# A nanobody against an acidic ferredoxin surface

This site poses a problem of mixed chemistry. A run of aspartates lies beside a strand carrying an arginine, with tryptophan, proline, leucine and methionine nearby. A binder has to cover the nonpolar groups without leaving charges or backbone atoms stranded out of water.

The target is the ferredoxin subunit of the bifunctional 3-phenylpropionate/cinnamic acid dioxygenase: MTAESSSENTRWVRVCAVGDLDDDDAVRLDSRPPVSVFRSNGEYFCVDDTCTHETYSLADGWIENCVVECPLHMAKFCLRTGRPLNPPATTAVGTHPVRIEGGDIHVGLPDSYELKEGARSGTA

The starting binder is a 120-residue nanobody (VHH): QVQLQESGGGLVQAGGSLRLSCAASGSALSIVIQGWYRQAPGKEREFVAGINSLDITVYADSVKGRFTISRDNDTVYLQMNSLKPEDTAVYYCAARVLLSGGIRLRKLYWGQGTQVTVSS

This is the structural model for those sequences.
Amino acid sequence: MTAESSSENTRWVRVCAVGDLDDDDAVRLDSRPPVSVFRSNGEYFCVDDTCTHETYSLADGWIENCVVECPLHMAKFCLRTGRPLNPPATTAVGTHPVRIEGGDIHVGLPDSYELKEGARSGTA
Amino acid sequence: QVQLQESGGGLVQAGGSLRLSCAASGSALSIVIQGWYRQAPGKEREFVAGINSLDITVYADSVKGRFTISRDNDTVYLQMNSLKPEDTAVYYCAARVLLSGGIRLRKLYWGQGTQVTVSS
Repeated sequence: MTAESSSENTRWVRVCAVGDLDDDDAVRLDSRPPVSVFRSNGEYFCVDDTCTHETYSLADGWIENCVVECPLHMAKFCLRTGRPLNPPATTAVGTHPVRIEGGDIHVGLPDSYELKEGARSGTA
Repeated sequence: QVQLQESGGGLVQAGGSLRLSCAASGSALSIVIQGWYRQAPGKEREFVAGINSLDITVYADSVKGRFTISRDNDTVYLQMNSLKPEDTAVYYCAARVLLSGGIRLRKLYWGQGTQVTVSS
């Protein structure tokens, strides 16, 4: 039985306990494409991890006020919308829903996102 | 627990140089990015320079050409040349550390700051 649907073609993946992630922390899931979960100002966000300006991990970047900054060329992205806030980036990163359930953070990923073997701990 | 310890601040005349250091200590952790921020009285904290684990560097426009960030193991340095009175601020070291185990959390740490004062 497949447990990959929530919002029709969405698979929910457990990330960590709410208490594991403080403001300005990041966790990267090794899905394909990879995604990252951030906490900023008490809110949780999930975005595609690869900076659209240059291939670099956003989870390694700087965070402030619900904005992540890729460390390579200071490209900034709104964590809420995925939209770039300044050049050189012009293409948004994808965003994914986040749900708190039973004290744990879950993210909803499209079926097209493949989980690596190390990232499959969240199967139902 | 990771701790960041800054040193090298002080008073210097305009045109002079200072070298800041920031050592990370604690558990055996991977530092993925390190950098320096500064805050002058009554102003917002601003980015100065950063360096990642591939030694790629980035600088704020206001310091480009005068400041050089570098690292050696878990210590990051900021060489500040041609200092100006407008460089006066508290300088903060920051590091994002990939913690081992579990979810492999990328946690952001800040130092307590070191004062740099540039007199004219």

Every structure here is computed, and every verdict on binding is a prediction from the modelled interface rather than a measurement. Numbering runs sequentially along each chain, with no antibody scheme. Changes are always in the binder, and each variant is compared with its parent, the best design so far.

Initially, the binder's CDR3 runs along target residues 24 to 28, while its I33, Y37 and A94 lie against target W62. CDR2 meets target Y56, L72 and M74.

## CDR3 and the target's A26–R28 strand

We begin with R104D+K107R+L108M. R104 has no stable contact, K107 forms salt bridges with target D22 and D25, and L108 rests against target D24 and W62. Predicted affinity rises, and this variant becomes the parent.

D104 now lies against target R28 and pairs with it backbone to backbone. R107 keeps both salt bridges and reaches the backbone of target D20, while M108 adds a backbone hydrogen bond with target D25. Removing a positive charge near R28 and adding hydrogen bonds could both help, but the shares cannot be separated.

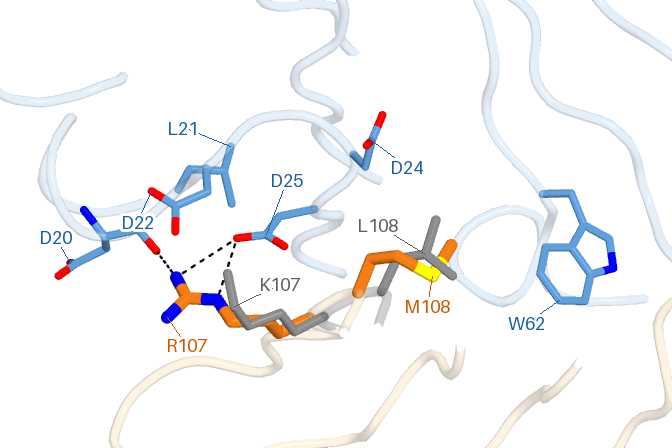
K107R and L108M near target D20, D22, D24, D25 and W62, with old side chains gray, new ones orange and target residues blue. In every panel, a dashed line is a polar contact in that particular model; the discussion ignores those that don't recur across predictions.

Next is L105F+R106P+M108V. L105 contacts target D25 and V27, and M108 target D24, D25 and W62. R106 pairs with the backbone of target A26 and forms a salt bridge with D60, though it sits close to the like charge of target R28. Predicted affinity decreases sharply.

No reliable pose emerges. Proline is a reasonable suspect, since it lacks the amide hydrogen used in strand pairing.

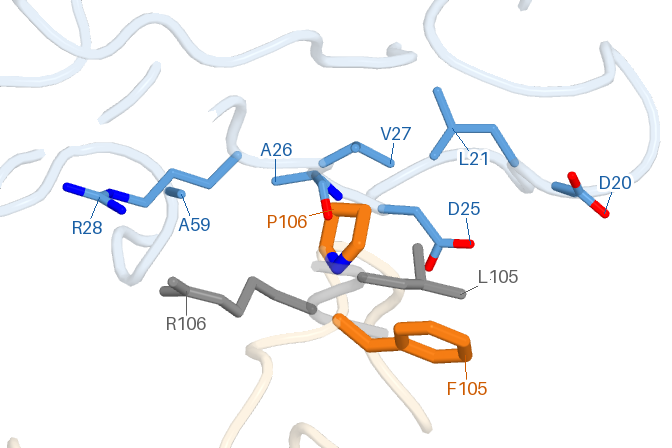
R106P and L105F, overlaid on the parent's pose, near target D25, A26, V27 and R28.

In G35V+R96P+D104R, G35 only grazes target W62, R96 hydrogen-bonds to the backbone of target D24 and G61, and D104 pairs with target R28. Taken together, the changes appear to disfavor binding strongly.

The model cannot place the binder convincingly. Proline cannot supply the arginine's hydrogen bonds, and R104 returns a positive charge to the neighborhood of target R28; either could contribute.

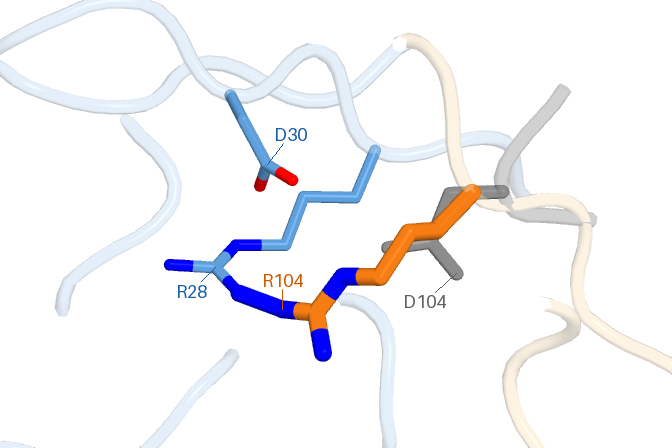
D104R beside target R28 and D30.

## Binder position 96 and the target backbone

I56V+R96K+D104V alters the same backbone-binding R96 and strand-pairing D104, plus I56, which touches target L72. The predicted effect is a probable impairment.

V56 still meets L72. K96 bonds to the backbone of target A59 and G61 but not D24, and V104 barely reaches the strand. Lysine keeps the charge, but its single amino group may span these carbonyls less well than a broad guanidinium.

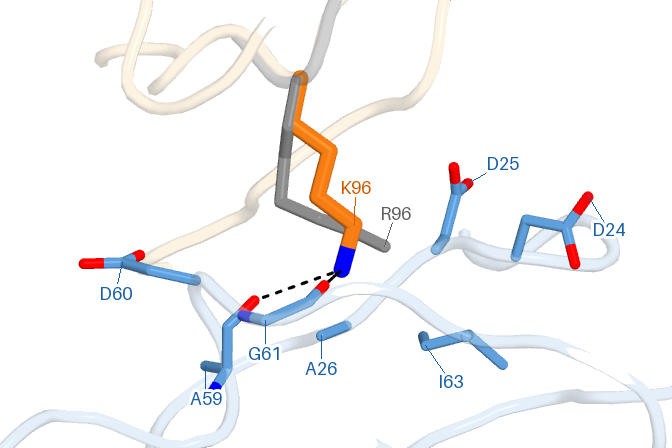
R96K among target D24, A59, D60 and G61.

I33K+R96K+R106V replaces I33, which lies on target W62 and P71, along with R96, the partner of target D24 and G61, and R106, the partner of target A26 and D60. Predicted affinity falls steeply.

K33 bonds to the backbone of target D60 and G61 and loses P71. K96 takes up a salt bridge with target D25, while binder R107 loses its own, and V106 no longer pairs with A26. The two lysines may be pulling the interface out of register.

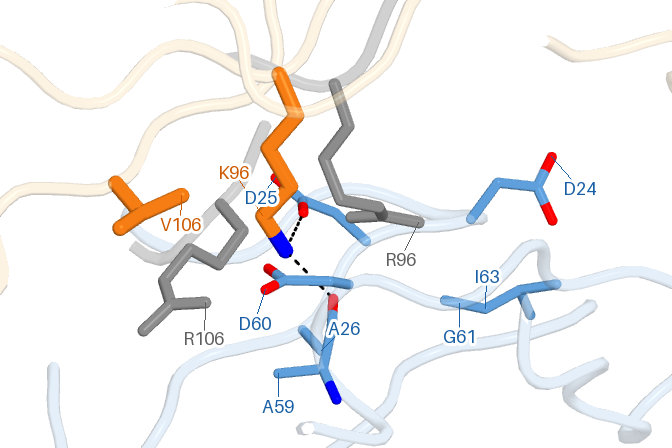
R96K and R106V near target D25, A26, A59 and D60.

## The CDR3 segment facing target R28

G35E+L105V+R106G changes the glycine skimming target W62, the leucine on target D25 and V27, and the arginine linking target A26 and D60. Modelled affinity decreases greatly.

There is no dependable pose to inspect. A glutamate near the tryptophan may be poorly solvated, and glycine could loosen the paired segment.

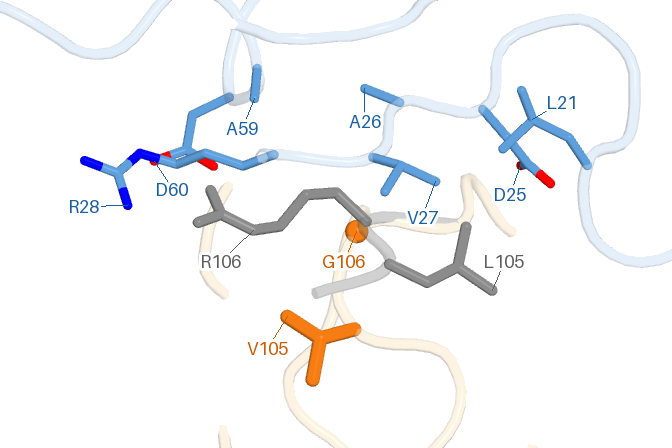
R106G and L105V, superposed on the parent's pose, near target D25, A26, V27 and D60.

In Y59H+G102I+D104L, Y59 brushes target M74, G102 has no persistent partner, and D104 pairs with target R28. As a set, these appear to disfavor binding.

H59 and I102 gain no contacts, and L104 keeps the backbone pairing, so that bond does not require aspartate. Binder L105 slips off target D25, while R96 gains target I63. Losing the negative charge near R28 may matter, but the contacts offer no clear explanation.

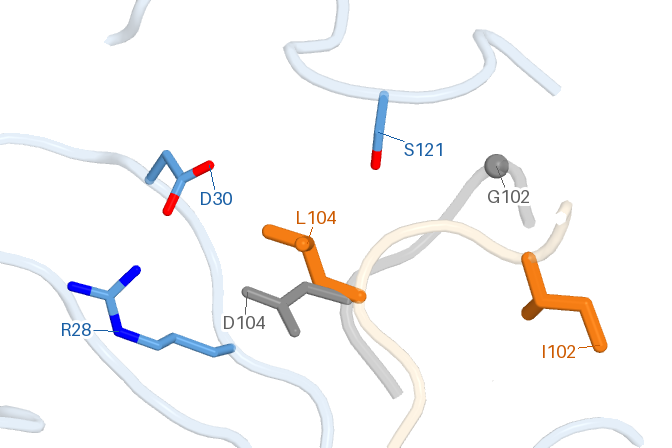
D104L and G102I near target R28 and D30.

A94F+D104Y puts aromatic rings in place of A94, now only lightly touching target W62, and D104, which lies against target R28. The prediction is a probable impairment, and a large one.

F94 does contact W62, but Y104 leaves the strand, and binder N52 loses its hydrogen bond to target Y56. The added bulk may disturb how the whole binder sits.

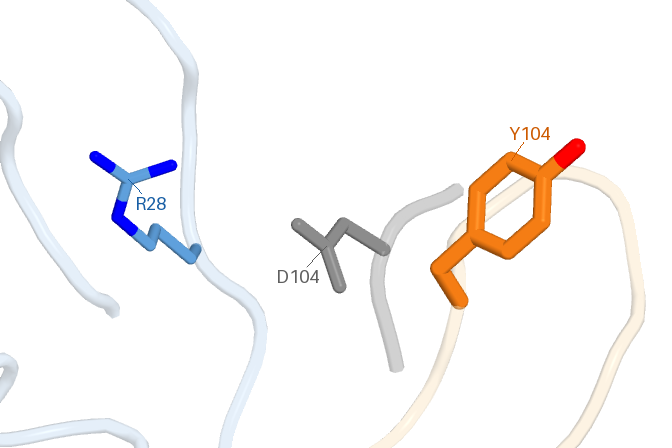
D104Y beside target R28.

T57S+R106K changes T57, at the fringe of target P71, and R106, which holds target A26 and D60. Predicted affinity stays about level, and the parent is retained.

K106 keeps both the backbone pairing and the salt bridge, while S57 has no lasting contact. The guanidinium at 106 therefore seems dispensable.

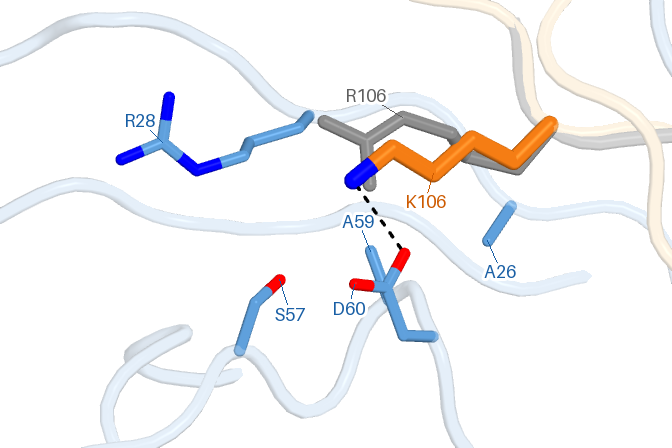
R106K among target A26, R28, A59 and D60.

L54G+R106V removes a leucine with no regular target contact and the arginine that bridges to target D60 close beside target R28. Predicted affinity increases, and both changes carry forward.

G54 makes no contact. V106 keeps the A26 pairing without the salt bridge, binder D104 now forms a salt bridge with target R28, and binder R96 gains contact with target W62 and I63. Relief of charge repulsion is plausible, and valine suits a strand, though L54G may contribute. R106V also appeared in the much poorer variant with I33K and R96K, so context evidently matters.

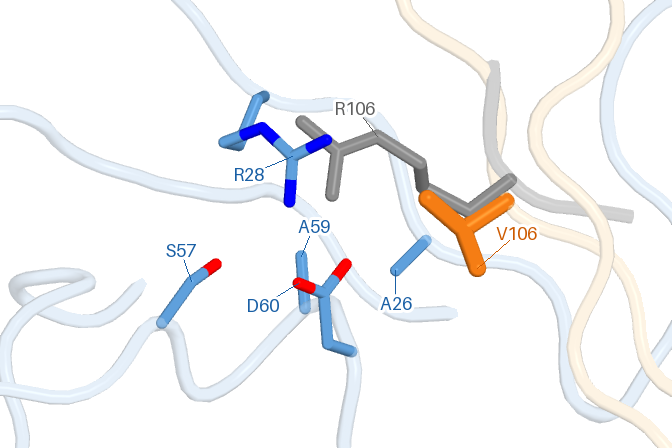
R106V among target A26, R28, A59 and D60.

## The target's aspartate-rich loop

In the new parent, R96 bonds to the backbone of target D24, A59 and G61, D104 pairs with target R28, and L105 rests on target D25. R96E+D104Q+L105K changes all three. Together they appear to disfavor binding severely.

No credible pose remains. Glutamate at 96 would face carbonyl oxygens and nearby aspartates with no hydrogen to donate, and glutamine cannot keep the R28 salt bridge.

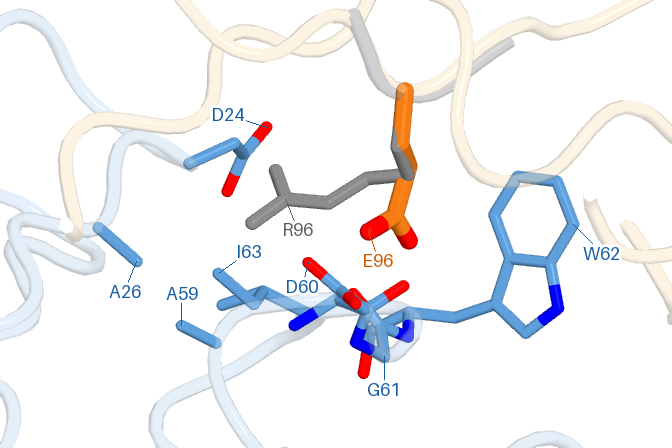
R96E, placed on the parent's pose, among target D24, A59, D60 and G61.

V58I+R96H+R107H changes V58, on target L72 and M74, and both interface arginines: R96 at the target's carbonyls and R107 at target D20, D22 and D25. The modelled result is a probable severe impairment.

The binder finds no well-defined placement. Histidine is shorter and mostly neutral, so it probably replaces neither arginine's reach nor its charge.

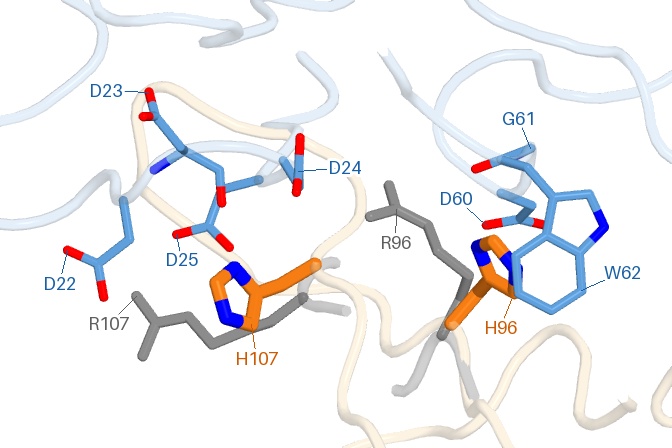
R96H and R107H, overlaid on the parent's pose, near target D22, D24, D25 and G61.

D104T+V106W+R107K alters the residues holding target R28, target A26 and the D20–D25 loop, respectively. Predicted affinity falls a long way.

The docking is too uncertain to read. Lysine at 107 made both salt bridges in the starting design, so suspicion falls more on the bulky tryptophan or the lost aspartate.

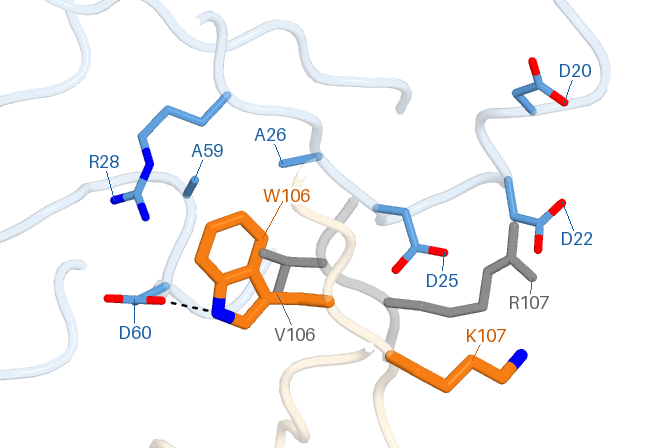
V106W and R107K near target D22, D25, A26, R28 and D60.

## Around target W62

In S30N+V58N+M108Y, S30 has no consistent contact, V58 touches target L72 and M74, and M108 lies on target W62. Computed affinity increases, making this the parent.

Y108 contacts target D24, W62 and I63 and hydrogen-bonds to the I63 backbone. N30 stays clear of the target, and N58 keeps only M74. Binder A94 loses W62, and D104 loses its salt bridge, so that bridge is not essential in the model. Tyrosine, offering both a ring and a hydroxyl, is the likeliest contributor, though it is not tested alone.

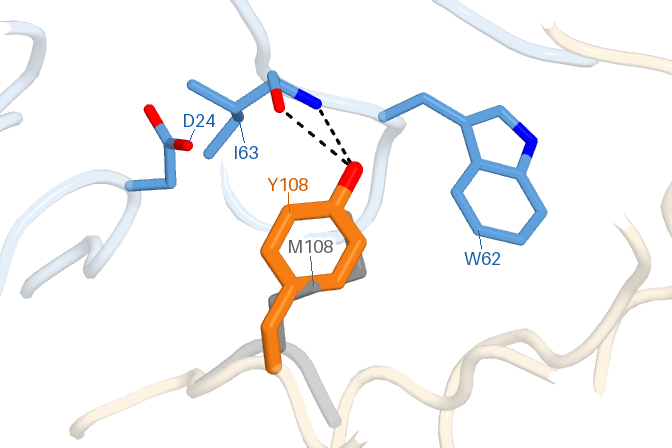
M108Y beside target D24, W62 and I63.

L98F+I103M+R107Y changes L98, which skims target R28, I103, on target C16 and V27, and R107, engaged with target D20, D22 and D25. In combination, they appear to disfavor binding heavily.

The model settles on no trustworthy pose. Tyrosine cannot form the salt bridges, which may be the main cost.

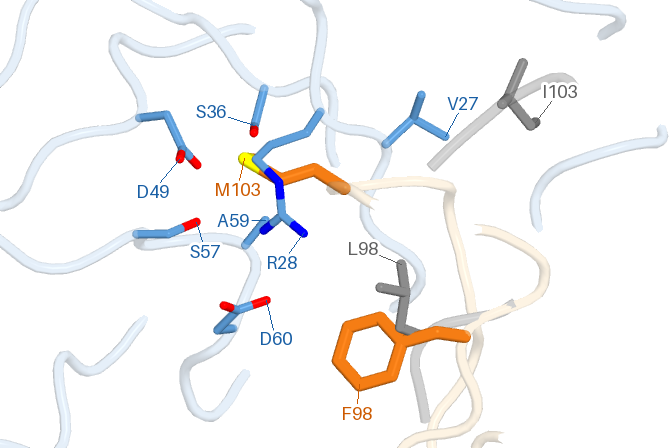
I103M and L98F, superposed on the parent's pose, near target V27, R28 and D60.

R96L+Y108W replaces the arginine bonded to the backbone of target D24, A59 and G61 and the tyrosine bonded to target I63. The prediction is a probable major impairment.

The pose shifts. L96 merely rests on target D60, and W108 bonds to target G61 instead of I63. Binder D104 regains its salt bridge, but binder I33 and F47 leave target W62, and binder R45 loses its salt bridge with target E64. Losing the polar anchors probably lets the binder slide.

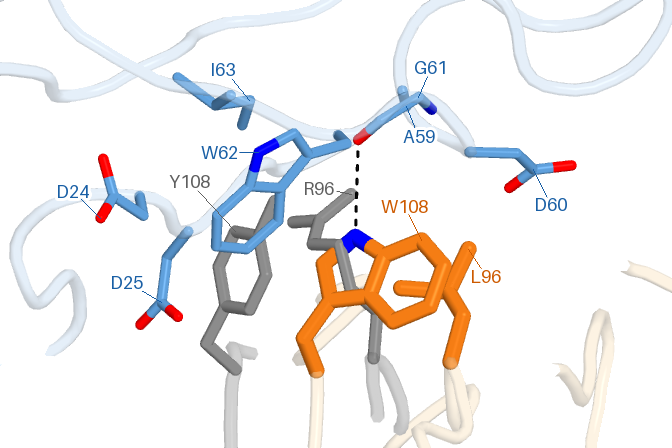
R96L and Y108W among target D24, D60, G61, W62 and I63.

## The assembled interface

The best design is the S30N+V58N+M108Y variant, which differs from the start by S30N+L54G+V58N+R104D+R106V+K107R+L108Y. It is predicted to bind far better than the starting nanobody, with a confidently modelled interface.

Its sequence is: QVQLQESGGGLVQAGGSLRLSCAASGSALNIVIQGWYRQAPGKEREFVAGINSGDITNYADSVKGRFTISRDNDTVYLQMNSLKPEDTAVYYCAARVLLSGGIDLVRYYWGQGTQVTVSS

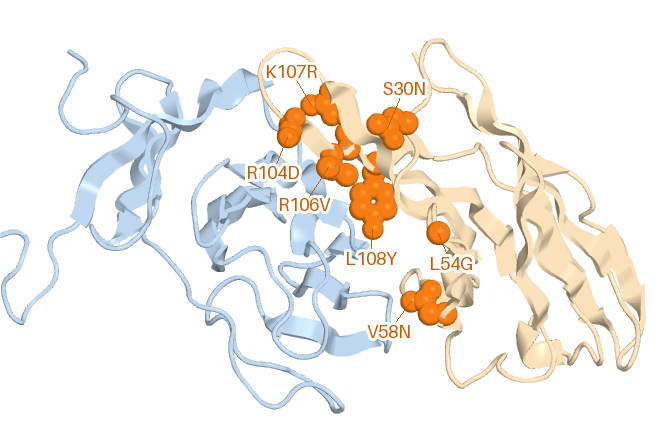
The final complex, with the target pale blue, the binder pale orange and the side chains that differ from the start as orange spheres.

## What this target wants

The predictions favor two binder arginines: R96 donating hydrogen bonds to the backbone of target D24, A59 and G61, and R107 meeting target D22 and D25. Every variant replacing R96 fares worse, even with lysine, although each also carries other changes.

Along the target strand, they favor backbone pairing from binder positions 104 and 106, with aspartate at 104 near target R28, a compact valine at 106, and aliphatic side chains at 103 and 105. Around target W62, they favor binder I33, Y37 and F47, with a tyrosine at 108 that also bonds to the target I63 backbone. Binder R45, N52 and I56 complete the rim against target E64, Y56 and L72.

The models argue, less specifically, against proline, glycine or tryptophan at binder 106, added bulk at 35 or 94, and uncharged residues at 107. Positive charge seems useful where it meets the target's carbonyls and aspartate loop, and is best kept away from target R28.